Interviewer: How does a small helical protein grip a surface where exposed tryptophans lie among threonines and positively charged side chains? That is the problem posed by a winged helix-turn-helix DNA-binding domain protein from unclassified Caudoviricetes.

The target sequence is: MTKGDIIISFFIEHEGIEVEMSEVVSGTGLQPQQIATTIWWLNSTGKINGLVRLRKGVYCFKPKFDIKKHRSHAEIAYEALNEHGKLNPEQLAEIIDVPVSYVYQVIKLVKQKYPVKIKRQVTYEIDV

The starting minibinder, 64 residues long, is: SVDFDRVKRRITRRAGDPEVGRRARQAFNIVKNDLAAEGPDEREIDRTIDAYIDYARFTIAEEN

Designer: Its second and third helices cover the target's Thr37, Trp40 and Trp41, while acidic side chains pair with the target's Lys3, Lys47 and Arg53. All structures and outcomes here are computed, not measured.

Interviewer: What does A37K do in the binder's second helix?

Designer: The modelled interaction stays about the same. Ala37 makes no lasting contact, and lysine only grazes the target's Thr2. The starting sequence remains the working design.

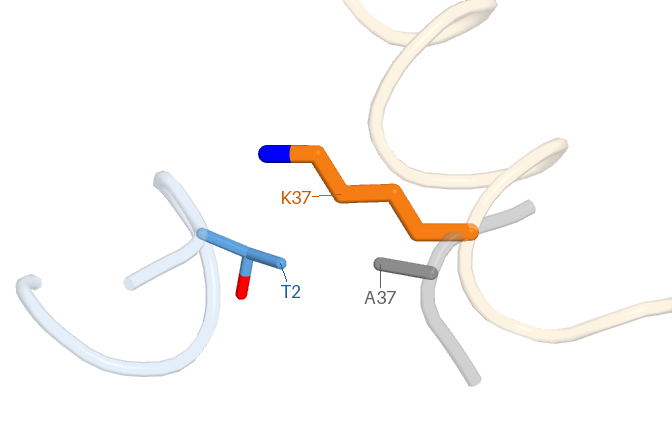
A37K beside the target's Thr2, with the old side chain gray, the new one orange and target residues blue. Here and below, any dashes link polar atoms that lie close in one sampled model; the text follows the consensus of the predictions, so the two can differ.

Interviewer: What about A27S and I30K in that helix, with D54N in the third?

Designer: The modelled interaction weakens, so these are dropped. Ser27 still meets the target's Thr37, but Lys30 loses isoleucine's contact with it, and Asn54 remains peripheral. The binder moves, and its Glu38 reaches the target's Tyr104 and Lys108. Losing a branched hydrophobic side chain may be the cost, though no change is isolated.

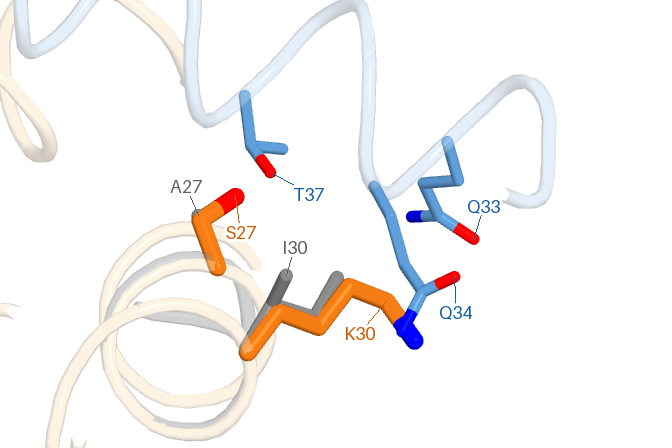
I30K and A27S near the target's Gln33, Gln34 and Thr37, with the old binder overlaid on the new pose.

Interviewer: And R43A with Y55M, both in the third helix?

Designer: This pair strengthens the modelled interaction and enters the working design. Position 43 has no regular contact before or after. Met55 keeps tyrosine's contacts with the target's Thr37 and Trp40 and adds Ala36. A flexible, nonpolar chain plausibly fits that patch better than a rigid ring, although R43A may contribute.

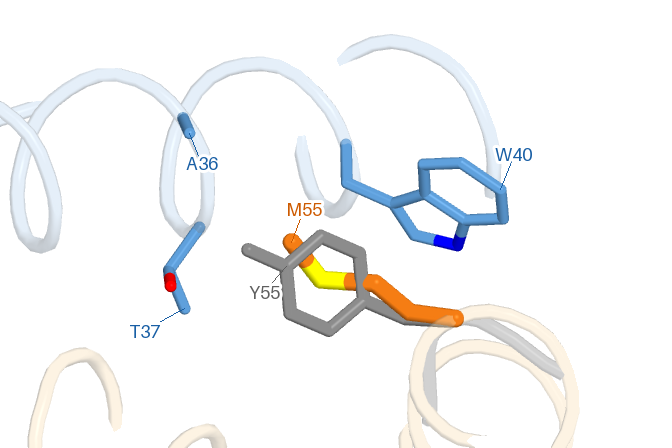
Y55M with the target's Ala36, Thr37 and Trp40, the old binder superimposed on the new pose.

Interviewer: How does A27G fare?

Designer: It gives a weaker modelled interaction, and Ala27 stays. Both residues only brush the target's Thr37, while the binder's Tyr52 loses contact with the target's Trp40. Glycine may loosen the second helix, but the local contacts explain little.

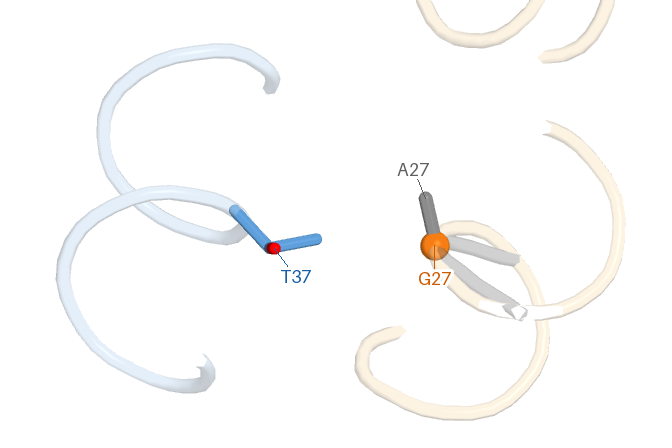
A27G near the target's Thr37, with the old binder laid over the new pose.

Interviewer: Suppose E38S, G39E and A51Q come together?

Designer: The modelled interaction becomes much weaker, and none is kept. Glu38, in the second helix, has a salt bridge to the target's Lys47 and a hydrogen bond to Tyr104; the short serine makes neither. Glu39, in the following loop, finds no partner. Gln51 adds a hydrogen bond to the target's Trp40 and touches Ser44, but the binder's Thr48 lets go of the target's Trp41. The losses appear to outweigh the new contacts.

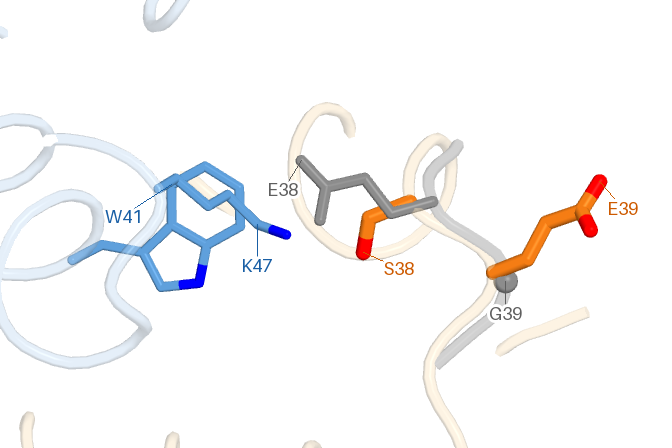
E38S and G39E with the target's Trp41 and Lys47, the old binder overlaid on the new pose.

Interviewer: What happens with A37K, G39E and A51G?

Designer: The modelled interaction gets stronger, and all three join the working design. Lys37 skims the target's Thr2, Glu39 skims Arg120 as glycine does, and Gly51 keeps alanine's backbone hydrogen bond to Trp40. These contacts hardly account for the gain. Removing a methyl group might let the third helix sit closer, but that is an inference from a combined change.

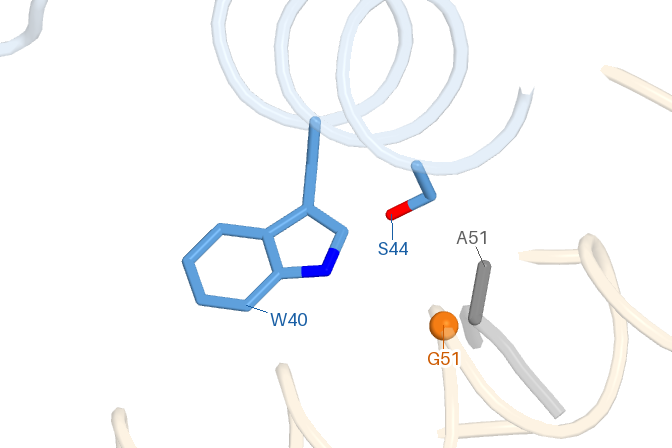
A51G beside the target's Trp40 and Ser44.

Interviewer: How about V31T with E42D?

Designer: A far weaker modelled interaction results, so both are discarded. Thr31 keeps valine's contact with the target's Trp41 and adds Thr37, while position 42 stays off the interface. However, the binder repositions, breaking the salt bridges from its Asp34 and Glu44 to the target's Lys3 and Lys47. A hydroxyl may be unwelcome against the tryptophan, though E42D could share the blame.

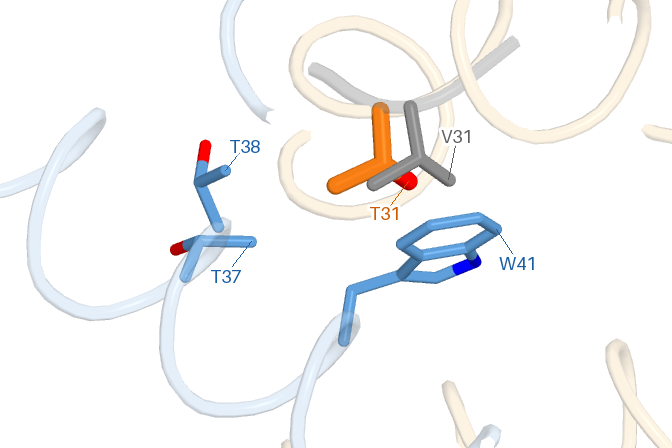
V31T among the target's Thr37, Thr38 and Trp41, with the old binder superimposed on the new pose.

Interviewer: And F58W, further along the third helix?

Designer: That weakens the modelled interaction, so Phe58 remains. Either ring rests against the target's Trp40 and Arg53. The contacts give no clear reason, though the larger indole may fit less comfortably without gaining a partner.

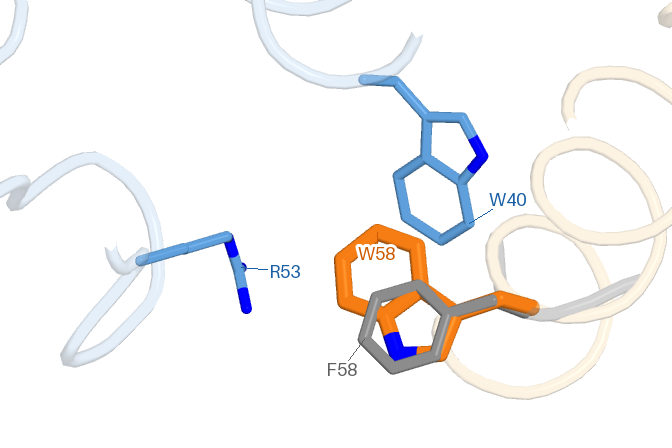
F58W against the target's Trp40 and Arg53.

Interviewer: What comes of D34Y, P40V and E44I?

Designer: The modelled interaction is much weaker, and the set is rejected. The binder can no longer be placed reliably, so only the old contacts are informative. Asp34, in the second helix, pairs with the charge of the target's Lys3 and hydrogen-bonds to its backbone. Glu44, in the third, pairs with the target's Lys47, while the loop's Pro40 has no partner. Removing two acids from a basic surface is a likely cause.

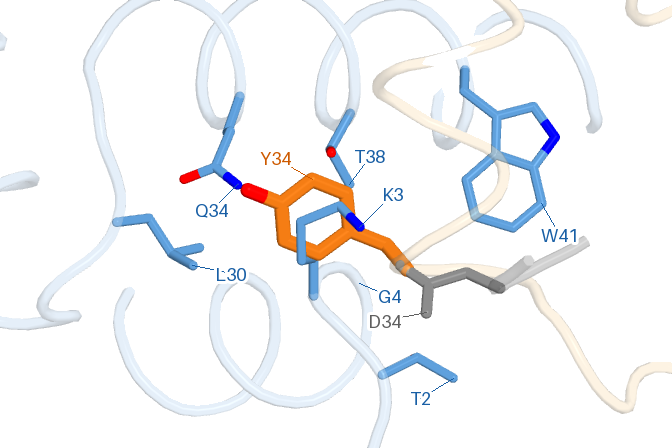
D34Y near the target's Thr2, Lys3, Gly4 and Trp41, with the variant laid onto the earlier design's pose.

Interviewer: What of D34S, E38N and Y52E?

Designer: They leave the modelled interaction far weaker, with no trustworthy placement, and the working design stands. Serine and asparagine can hydrogen-bond, but lack the charge that Asp34 and Glu38 offer the target's Lys3 and Lys47. Y52E also puts an acid where a ring lies against the target's Thr37, Trp40 and Trp41. Any of these could matter.

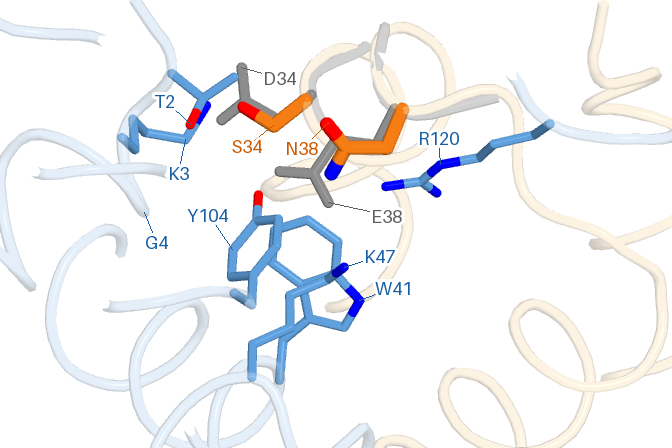
D34S and E38N near the target's Lys3, Trp41, Lys47 and Tyr104, with the variant placed on the earlier design's pose.

Interviewer: Where do R13K, M55F and E62D lead?

Designer: To a much weaker modelled interaction, so they are left out. Position 13, in the first helix, is away from the target. Phe55 touches the same residues as methionine, and Asp62 keeps the salt bridge to the target's Arg53. Yet the binder moves, and its Thr48 loses the hydrogen bond to the target's Trp41. A rigid ring or a shorter acid may force that adjustment.

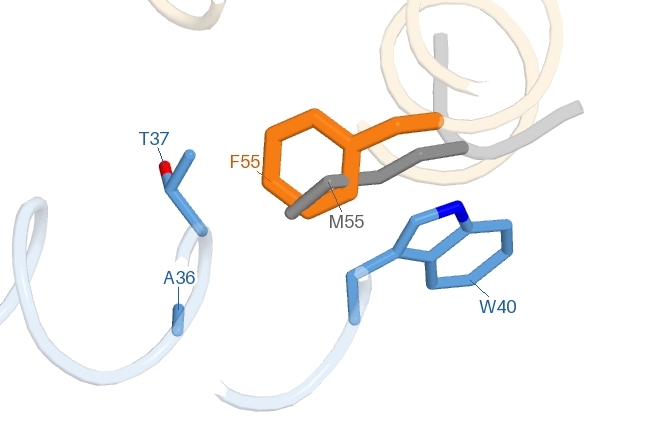
M55F beside the target's Ala36, Thr37 and Trp40.

Interviewer: What does Y52M do alone?

Designer: It makes the modelled interaction stronger and is carried forward. Tyr52, in the third helix, hydrogen-bonds to the backbone of the target's Thr37 and touches that residue and both tryptophans. Methionine keeps only Trp41. Meanwhile the binder's Val31 reaches the target's Thr37, and its Asp34 lies against Lys3 and gains a hydrogen bond to the backbone of Gly4. A slimmer nonpolar side chain seems to let the neighbouring helix settle, repaying the contacts it gives up.

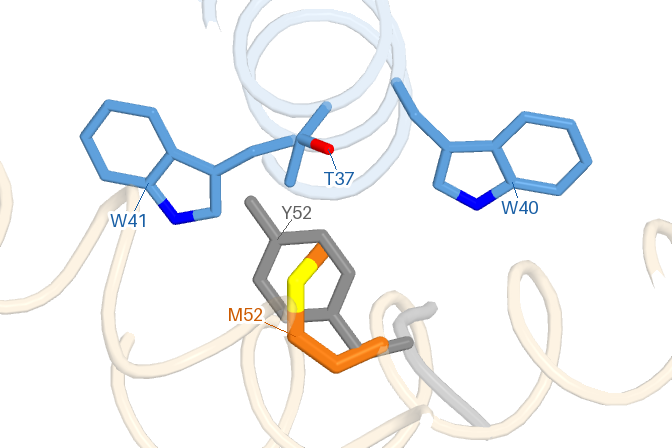
Y52M with the target's Thr37, Trp40 and Trp41.

Interviewer: And R14K, A27Y and E39P together?

Designer: The modelled interaction weakens sharply, and none survives. Position 14 stays clear of the target, and Pro39 loses a faint contact with the target's Arg120. Tyr27 presses more fully on the target's Thr37, but the binder is displaced. Its Asp34 loses the salt bridge to the target's Lys3 and approaches the like-charged Asp5, and its Gly51 loses the bond to Trp40. The ring's bulk or proline's rigidity could be responsible.

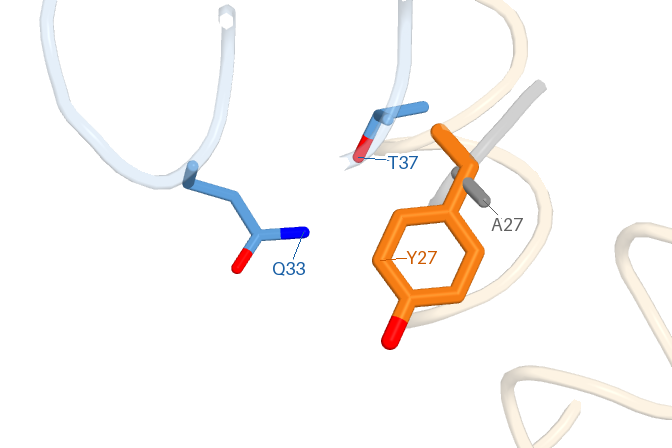
A27Y near the target's Gln33 and Thr37.

Interviewer: How do K37T and M55V turn out?

Designer: Much weaker in the modelled interaction, so both are set aside. The binder's Thr37 loses lysine's light touch on the target's Thr2. Val55 keeps methionine's partners, but the binder sits differently, and its Ile30 loses a backbone hydrogen bond to the target's Lys3. Both new residues branch close to the backbone, which helices tend to disfavor, and valine may also lack the reach.

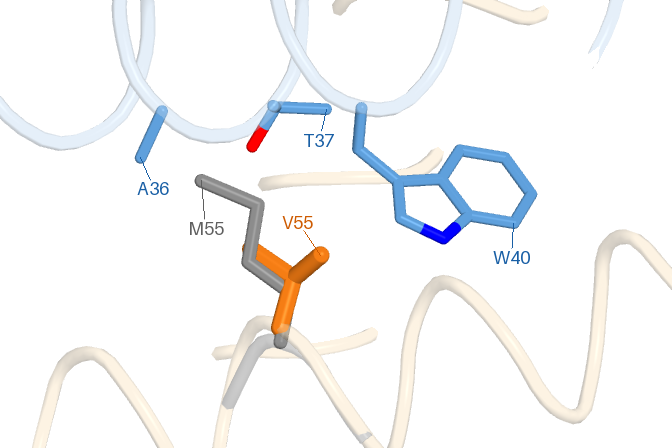
M55V at the target's Ala36, Thr37 and Trp40, with the old binder overlaid on the new pose.

Interviewer: What follows from I30L, D34F and T48I?

Designer: The modelled interaction gets far weaker, with no dependable binding arrangement, and nothing is adopted. Leucine reshapes a side chain that meets the target's Gln33, Gln34 and Thr37. Phenylalanine cannot reproduce Asp34's polar bonds to the target's Lys3 and Gly4, and isoleucine lacks the hydroxyl that Thr48 offers Trp41. Extra hydrophobic surface seems a poor substitute for those bonds.

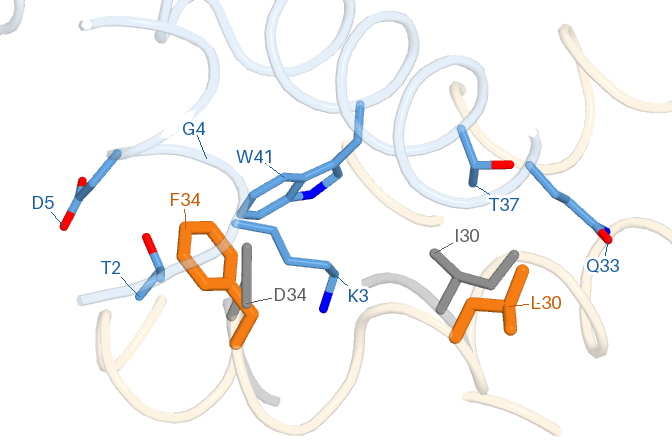
I30L and D34F near the target's Lys3, Gly4, Gln33, Thr37 and Trp41, with the variant laid onto the earlier design's pose.

Interviewer: And E39K, in the loop?

Designer: The modelled interaction is essentially unchanged, and Glu39 stays. Glutamate only brushes the target's Arg120, and lysine has no lasting contact. Tolerating a charge reversal suggests that this side chain contributes little.

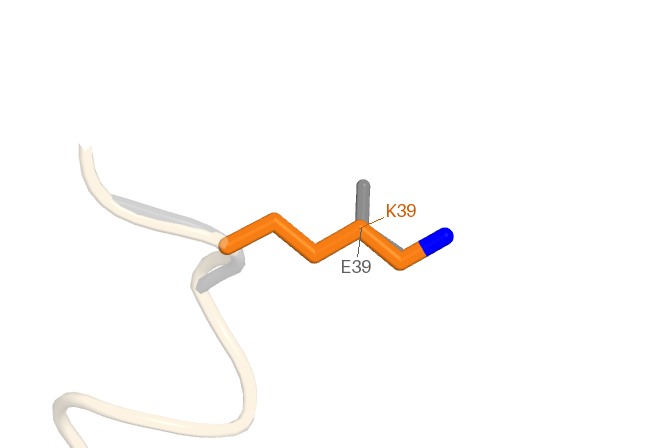
E39K, with the old binder overlaid on the new pose and no target residue close enough to draw.

Interviewer: Which design comes out best overall?

Designer: The one carrying A37K, G39E, R43A, A51G, Y52M and Y55M. Its modelled interaction is far stronger than the starting design's, and its interface is predicted with confidence.

Its sequence is: SVDFDRVKRRITRRAGDPEVGRRARQAFNIVKNDLAKEEPDEAEIDRTIDGMIDMARFTIAEEN

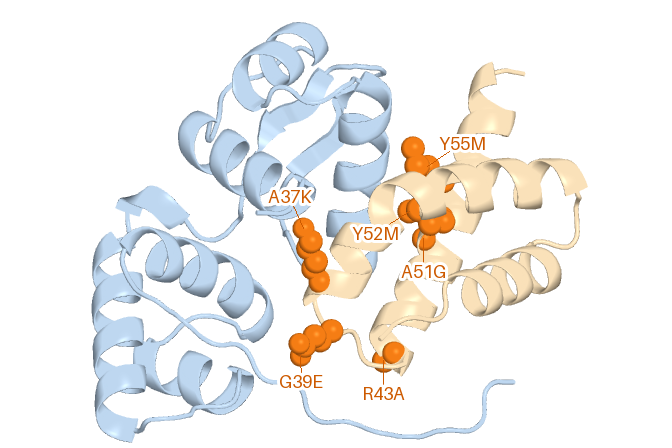
The final complex, with the target pale blue, the binder pale orange and side chains that differ from the start as orange spheres.

Interviewer: So what does this target want from a binder?

Designer: The predictions favor a closely fitted nonpolar centre bordered by acids. The binder's Val31, Leu35 and Met52 cover the target's Trp41, with Thr48 supplying a hydrogen bond. Ile30 and Met55 meet the target's Thr37, while Met55, Phe58 and the backbone of Gly51 engage Trp40. Around them, Asp34 pairs with the target's Lys3, Glu38 and Glu44 with Lys47, and Glu62 with Arg53.

Single changes support methionine over tyrosine at binder position 52, phenylalanine over tryptophan at 58, and alanine over glycine at 27. Combined changes argue, less directly, for flexible methionine at 55 and a small residue at 51. They also argue against removing the acids, especially Asp34, or putting polar side chains at 30 and 31. Above all, the predictions disfavor gaining a local contact at the cost of the binder's overall fit and its salt bridges.